A methionine on a helical face of the target, a Mur ligase C-terminal domain-containing protein from unclassified Chloroflexota, lay at the heart of the site, flanked by arginines and acidic residues. The binder was an antibody Fv, numbered sequentially along each chain. All structures and binding changes described here were computed predictions, not experimental observations.

Target sequence: MLAALNLLHDLEGRKVAVLGDMLELGQYEHRGHEMVGIRAAEVVDELVTLGERGRIIAHAAMDAGLPATKITILDQVEQAIQYLQPNLKPDDVVLVKGSNMMRMDRIVSVLEYQS

Starting design: VH: QVQLVQSGAEVKKPGASVKVSCKASGYTSTRSGISWVRQAPGQGLEWMGVIDYEGNTDYAQKLQGRVTMTTDTSTSTAYMELRSLRSDDTAVYYCARTLAGLIEVWGQGTTVTVSS VL: DIQMTQSPSSLSASVGDRVTITCRASEDVEIWFSWYQQKPGKAPKLLIYAANNLRTGVPSRFSGSGSGTDFTLTISSLQPEDFATYYCQQFLEGPTFGQGTKLEIK

Computed backbone of the complex, before any changes:
């Protein structure tokens, strides 16, 4: 996930990240999600998180200086779709990342249709 | 933007104590801590310890028993007190915001000189 | 304590050179590792965190690599403002710093 945020950082435009659980972080799972939040705060204009570990990302991003008004904490993919559809612009750059079990691919499918 | 502003330079005699303050501004974080790092003249950086937002401390083993770190959340100020000063405690003392173990934002430093 | 050993202790290079500084941890620190730059009379400045994440505002000529015990800081094309002392640091447990690498211009 950090590598994906680094790629997003190099792109132009308003940057929105939709981040869910990262299941492969091993024994440093909590700190790993915190570090993702710290990096996201430097990279994105808006952060949307999904699920329990997504809250760790969101809180770390807030502590790292991303304003609370730029952070949306959600639980389910459907909520993210409902939030993003009216709030995204054609020139926004969106990163969608999380475990396959969260079905993050559904978000990408909806956004591709809309654009 | 986060800023850490430290108290001014101190000159102390061996055996005395020094208390350095570090005032944070530009954010209201509920989960960050303050680390203290010192640097003797011409030397590298030495981590002294950290105090978290709950007041829990972790001190470098070398300084255990001589150092106390505290916070005053009402003023957003952290303090580091070093007791029983020796001439080799002469250094620049830095405070730094610590988030998830990462030391990221540093104060300007406080010179403490210990001489007879 | 986890010991951090930097190499070299000092280095002379010319503007435009590619510069490499290494750091070895005595134990596996995974990615919990950072690089700092310090100019005379100034506080250290975070350059790179979690091994290879470039801090916002740091020029792209700086890069970090490595994991575990062996880490590298690279400056791809040295600029006059880059001569400083560089420190590595692990922040897995009881943070410790390397002894520093002084970078001087020829």

That methionine, M35, was enclosed by light-chain W32, Y49, A50 and F91. The light chain also made polar contacts with target N6, R31, R39 and E42, while the heavy chain gathered mainly around target D63.

## Trial 1: CDR-H3 and the framework

The substitutions were L to I at heavy-chain position 99 and Y to R at light-chain position 49. The leucine had rested on target I38, D63 and A64; the tyrosine had covered M35, I38, R39 and E42, hydrogen-bonding to the last two. Computationally, this variant bound far less favorably than the starting design. It had no reliable pose. An arginine beside target R39 may have been repelled, but the two effects could not be separated.

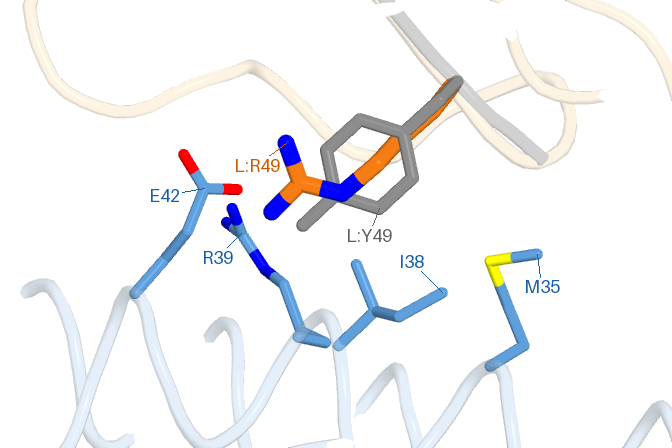
Light-chain Y49 (gray) and its replacement R (orange) are overlaid on the earlier pose with target M35, I38, R39 and E42 (blue). Here and below, any dashes link polar atoms that lie close in one sampled model; the description keeps to bonds found in a majority of the models.

## Trial 2: CDR-L2

Light-chain position 54, whose backbone hydrogen-bonded to target R39, went from L to S. Here the substitution kept predicted binding about steady. Serine retained the bond, which apparently did not need the leucine side chain.

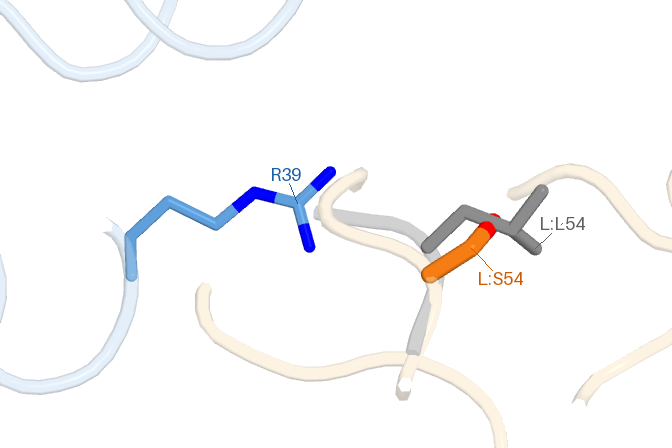
L to S at light-chain position 54 is shown with target R39.

## Trial 3: CDR-H1 and CDR-L2

S to H at heavy-chain position 29 was paired with A to F at light-chain position 50. The serine had hydrogen-bonded to target D63, and the alanine had lain against M35. Together they gave a severely compromised predicted affinity. No dependable pose emerged; either larger side chain might have crowded a close contact.

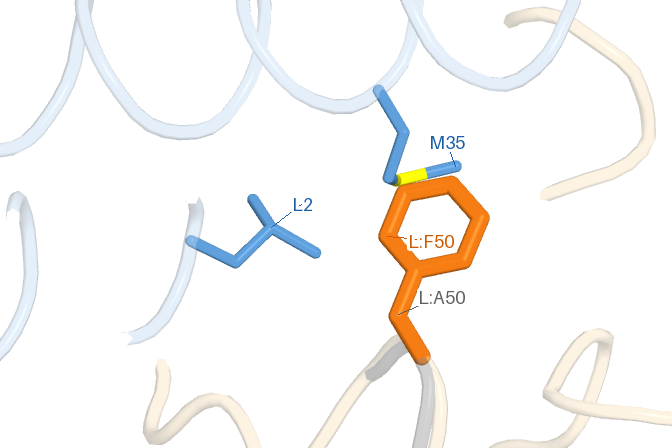
A to F at light-chain position 50 is overlaid on the earlier pose with target L2 and M35.

## Trial 4: CDR-L1

E to N at light-chain position 30 replaced a residue resting against target Y28. Per the model, this probably did not alter affinity. Asparagine kept the contact, suggesting that it needed no charge, and heavy-chain R31 gained a salt bridge to target D63. The starting design remained the running best.

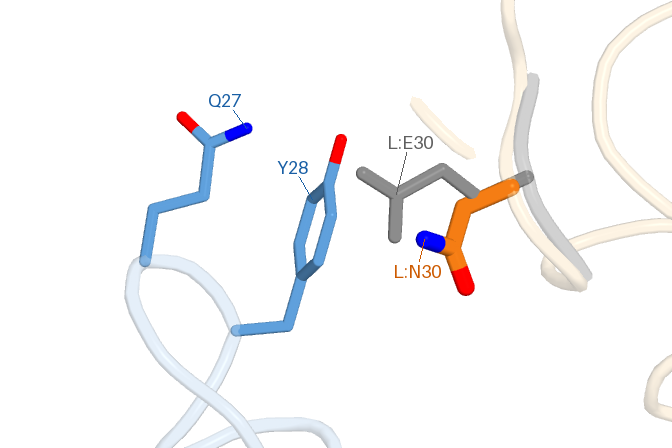
E to N at light-chain position 30 is shown with target Q27 and Y28.

## Trial 5: CDR-L1

Light-chain position 31, which had only grazed target L2, went from I to Y. The complex was predicted to form more readily, and this variant became the running best. Tyrosine brushed target L2, G32 and M35, while light-chain R55 lost its salt bridge to E42. The ring may have covered more nonpolar surface, though such faint contacts hardly explained the gain.

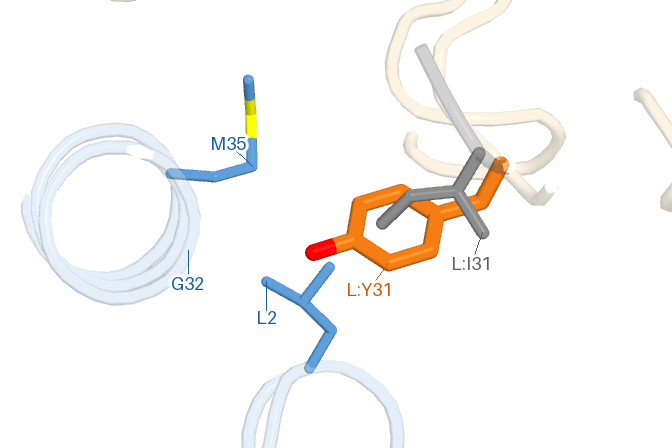
I to Y at light-chain position 31 is shown with target L2, G32 and M35.

## Trial 6: CDR-L2

N to A at light-chain position 53 removed an amide that had hydrogen-bonded to target N6 and R39 and leaned on R39. Computationally, the variant bound more favorably than the running best, and the substitution was carried forward. Alanine still lay against R39. Light-chain N52 took over the bond to N6, light-chain W32 reached target G32, and light-chain R55 regained its bridge to E42. The smaller residue probably let its neighbors settle closer.

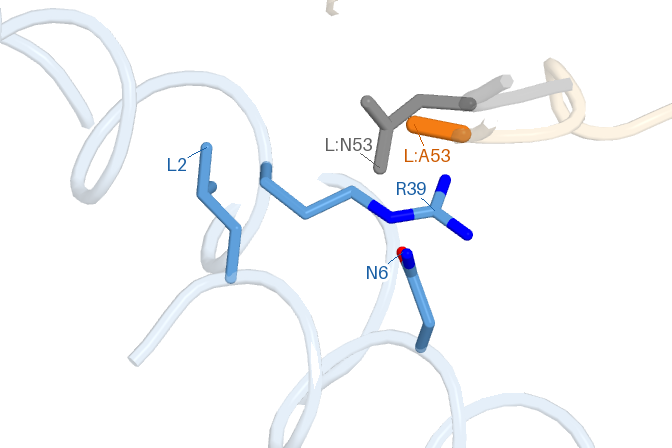
N to A at light-chain position 53 is shown with target L2, N6 and R39.

## Trial 7: CDR-H3

Heavy-chain position 100 went from A to R. Alanine had touched target E34 and made a backbone hydrogen bond to target R31. Here predicted binding held about steady, leaving the running best unchanged. Arginine lay along E34 and I38 and formed salt bridges with E34 and D63, while light-chain T56 added contacts with target H9 and E42. Losing the R31 bond and stripping water from the charges may have offset these gains.

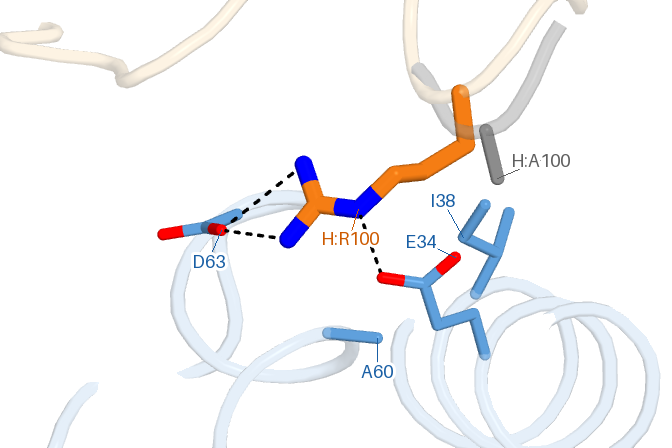
A to R at heavy-chain position 100 is shown with target E34, I38, A60 and D63.

## Trial 8: Adjacent CDR-H3 positions

A to R at heavy-chain position 100 was combined with G to E at position 101. The alanine had contacted target R31 and E34, whereas the glycine had scarcely reached R31. Introduced together, the substitutions improved predicted affinity, and both entered the running best.

Arginine again bridged E34 and D63, and glutamate formed a salt bridge with target R31. Light-chain T56 gained the same contacts as before, while light-chain Y49 lost its packing against E42. Since arginine alone had been neutral, glutamate made the difference in this background, plausibly by re-engaging the target R31 that position 100 had released.

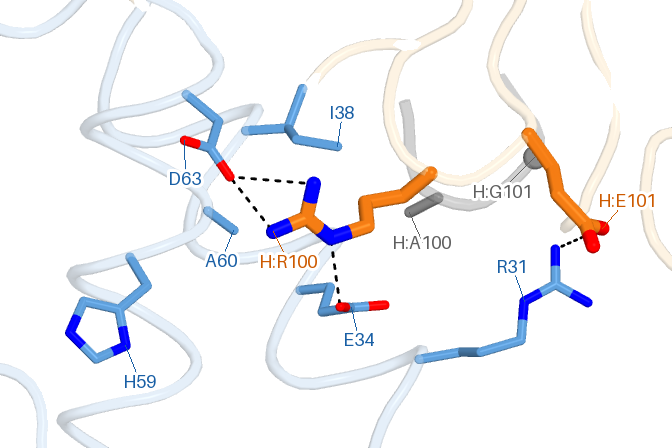
A to R and G to E at heavy-chain positions 100 and 101 are shown with target R31, E34, I38 and D63.

## Trial 9: CDR-L2 and CDR-L3

The light chain received N to D at position 52 and E to K at position 93. The asparagine had hydrogen-bonded to target N6; the glutamate had no lasting target contact. Per the model, the pair probably lowered affinity greatly. Without a trustworthy pose, contacts could not show which change of charge was responsible.

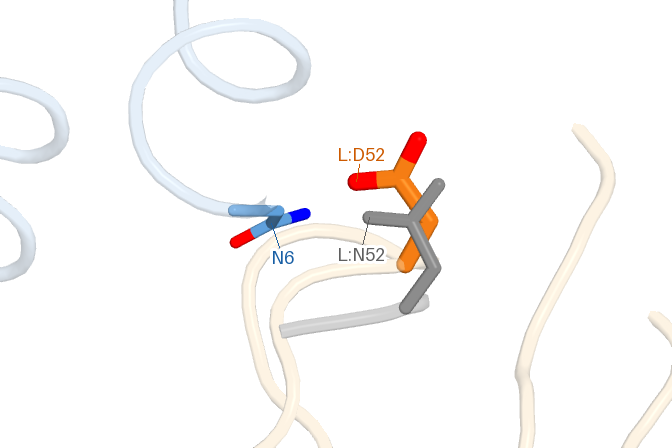
N to D at light-chain position 52 is shown with target N6.

## Trial 10: CDR-H2

N to K at heavy-chain position 56 altered a residue with no stable target contact. The complex was expected to form about as readily as that of the running best. Lysine also found no partner, consistent with a peripheral position, although heavy-chain R31 lost its salt bridge to target D63.

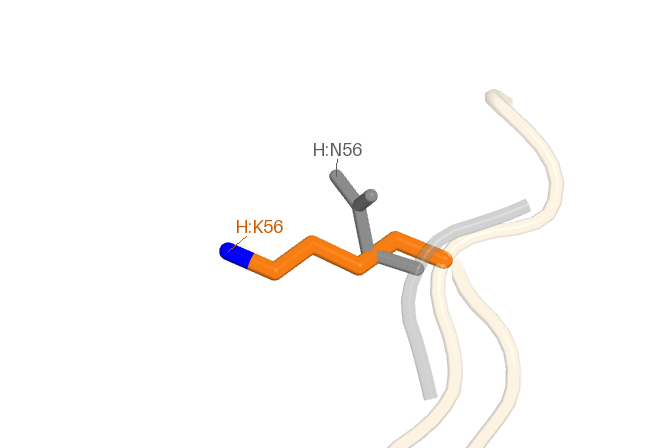
N to K at heavy-chain position 56 is shown, with no target residue close enough to draw.

## Trial 11: CDR-L2

N to D at light-chain position 52, the partner of target N6, was next made alone. Computationally, the variant bound comparably to the running best. Aspartate preserved the hydrogen bond, and heavy-chain Y27 gained contact with target G65. The loss in trial 9 therefore seemed to stem from the light-chain lysine at position 93, alone or in combination.

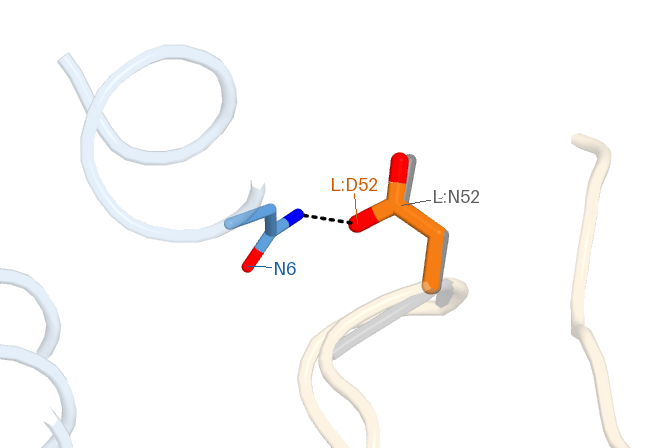
N to D at light-chain position 52 appears beside target N6.

## Trial 12: CDR-H2 and CDR-L2

N to K at heavy-chain position 56 was joined with N to D at light-chain position 52; only the latter asparagine had engaged the target, at N6. Here predicted binding stayed about level. Aspartate held N6 and lysine remained unengaged, giving no sign of cooperation. Neither was kept.

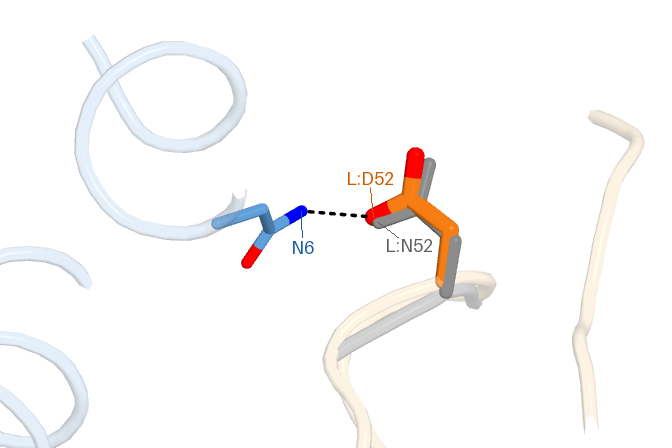
N to D at light-chain position 52 is drawn with target N6.

## Trial 13: CDR-L2

Light-chain position 54, bonded through its backbone to target R39, went from L to D. Introduced into the binder, aspartate left predicted affinity badly compromised. No credible pose was available to explain this. Because serine had been tolerated earlier, the added charge was a likelier cause than the missing leucine, perhaps through repulsion from target E42.

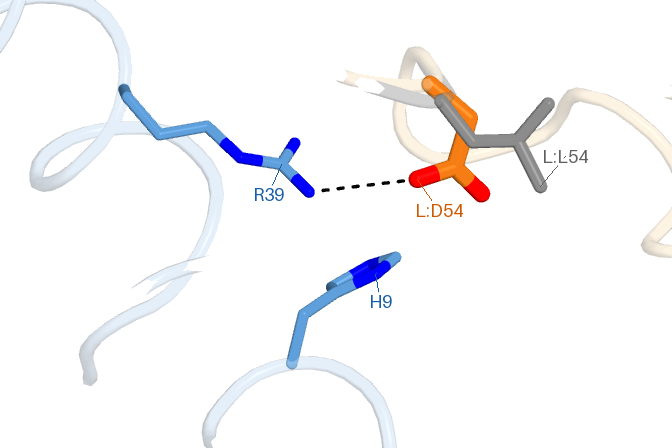
L to D at light-chain position 54 is shown with target H9 and R39.

## Trial 14: CDR-H1

T to Y at heavy-chain position 28 replaced a residue that had skimmed target M62 and G65. Per the model, affinity was probably unaltered. The tyrosine made no persistent contact and presumably faced solvent, while heavy-chain Y27 settled against G65.

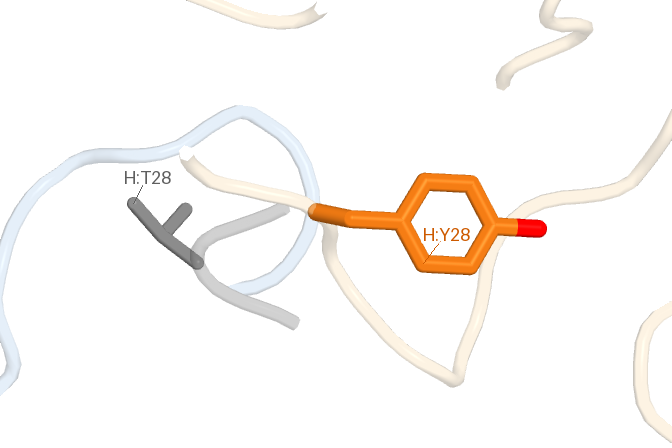
T to Y at heavy-chain position 28 is shown with the old binder laid onto the new pose.

## Trial 15: CDR-H1

The same heavy-chain position 28, at the fringe of target M62 and G65, went from T to Q. The complex was predicted to form about as readily as before, and threonine stayed. Glutamine had no steady partner, though heavy-chain S29 gained a hydrogen bond to the backbone of target D63. Position 28 apparently contributed little.

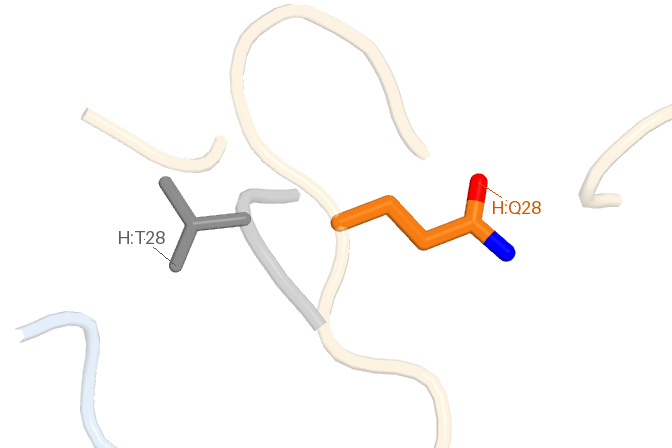
T to Q at heavy-chain position 28 is shown with the old binder laid onto the new pose.

## Trial 16: The framework

Light-chain position 49 went from Y to K. The tyrosine had lain across target M35 and R39 and hydrogen-bonded to R39 and E42. Computationally, the variant bound far less favorably than the running best, and it could not be placed reliably. Like arginine in trial 1, lysine removed the ring and hydroxyl and put a positive charge near R39; any of these changes could have been costly.

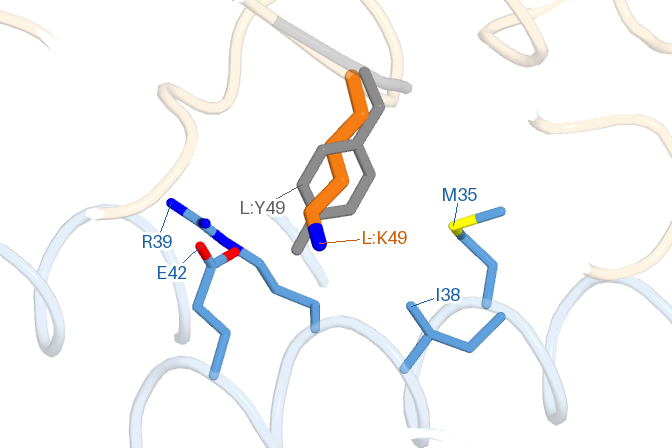
Y to K at light-chain position 49 is overlaid on the earlier pose with target M35, I38, R39 and E42.

## The resulting design

The best design overall came from trial 8 and carried light-chain Y31 and A53 with heavy-chain R100 and E101. Its predicted binding far exceeded that of the start, with moderate confidence in the modelled interface.

Final design: VH: QVQLVQSGAEVKKPGASVKVSCKASGYTSTRSGISWVRQAPGQGLEWMGVIDYEGNTDYAQKLQGRVTMTTDTSTSTAYMELRSLRSDDTAVYYCARTLRELIEVWGQGTTVTVSS VL: DIQMTQSPSSLSASVGDRVTITCRASEDVEYWFSWYQQKPGKAPKLLIYAANALRTGVPSRFSGSGSGTDFTLTISSLQPEDFATYYCQQFLEGPTFGQGTKLEIK

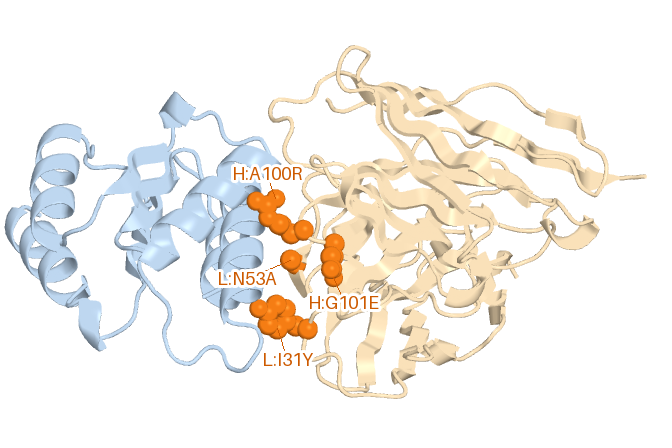
The final complex is shown with the target pale blue, the binder pale orange and the substituted side chains as orange spheres.

The predictions favored an aromatic enclosure for target M35, built from light-chain W32, Y49 and F91, with a small A50 and with Y31 at the edge, against target L2. Beside target R39 they favored alanine at light-chain position 53, leaving polar light-chain N52, R55 and T56 to engage N6, E42 and H9. In the heavy chain, they favored a nonpolar L99 against target I38 and complementary charges together: R100 for target E34 and D63, and E101 for target R31. Heavy-chain S29, R31 and R97 completed the polar contacts with D63.

Heavy-chain positions 28 and 56 and light-chain positions 30 and 52 tolerated the single substitutions tried. The predictions disfavored a basic residue at light-chain position 49 and aspartate at 54. With less certainty, since these were tested only in pairs, they also argued against lysine at light-chain position 93 and against enlarging light-chain A50 together with heavy-chain S29.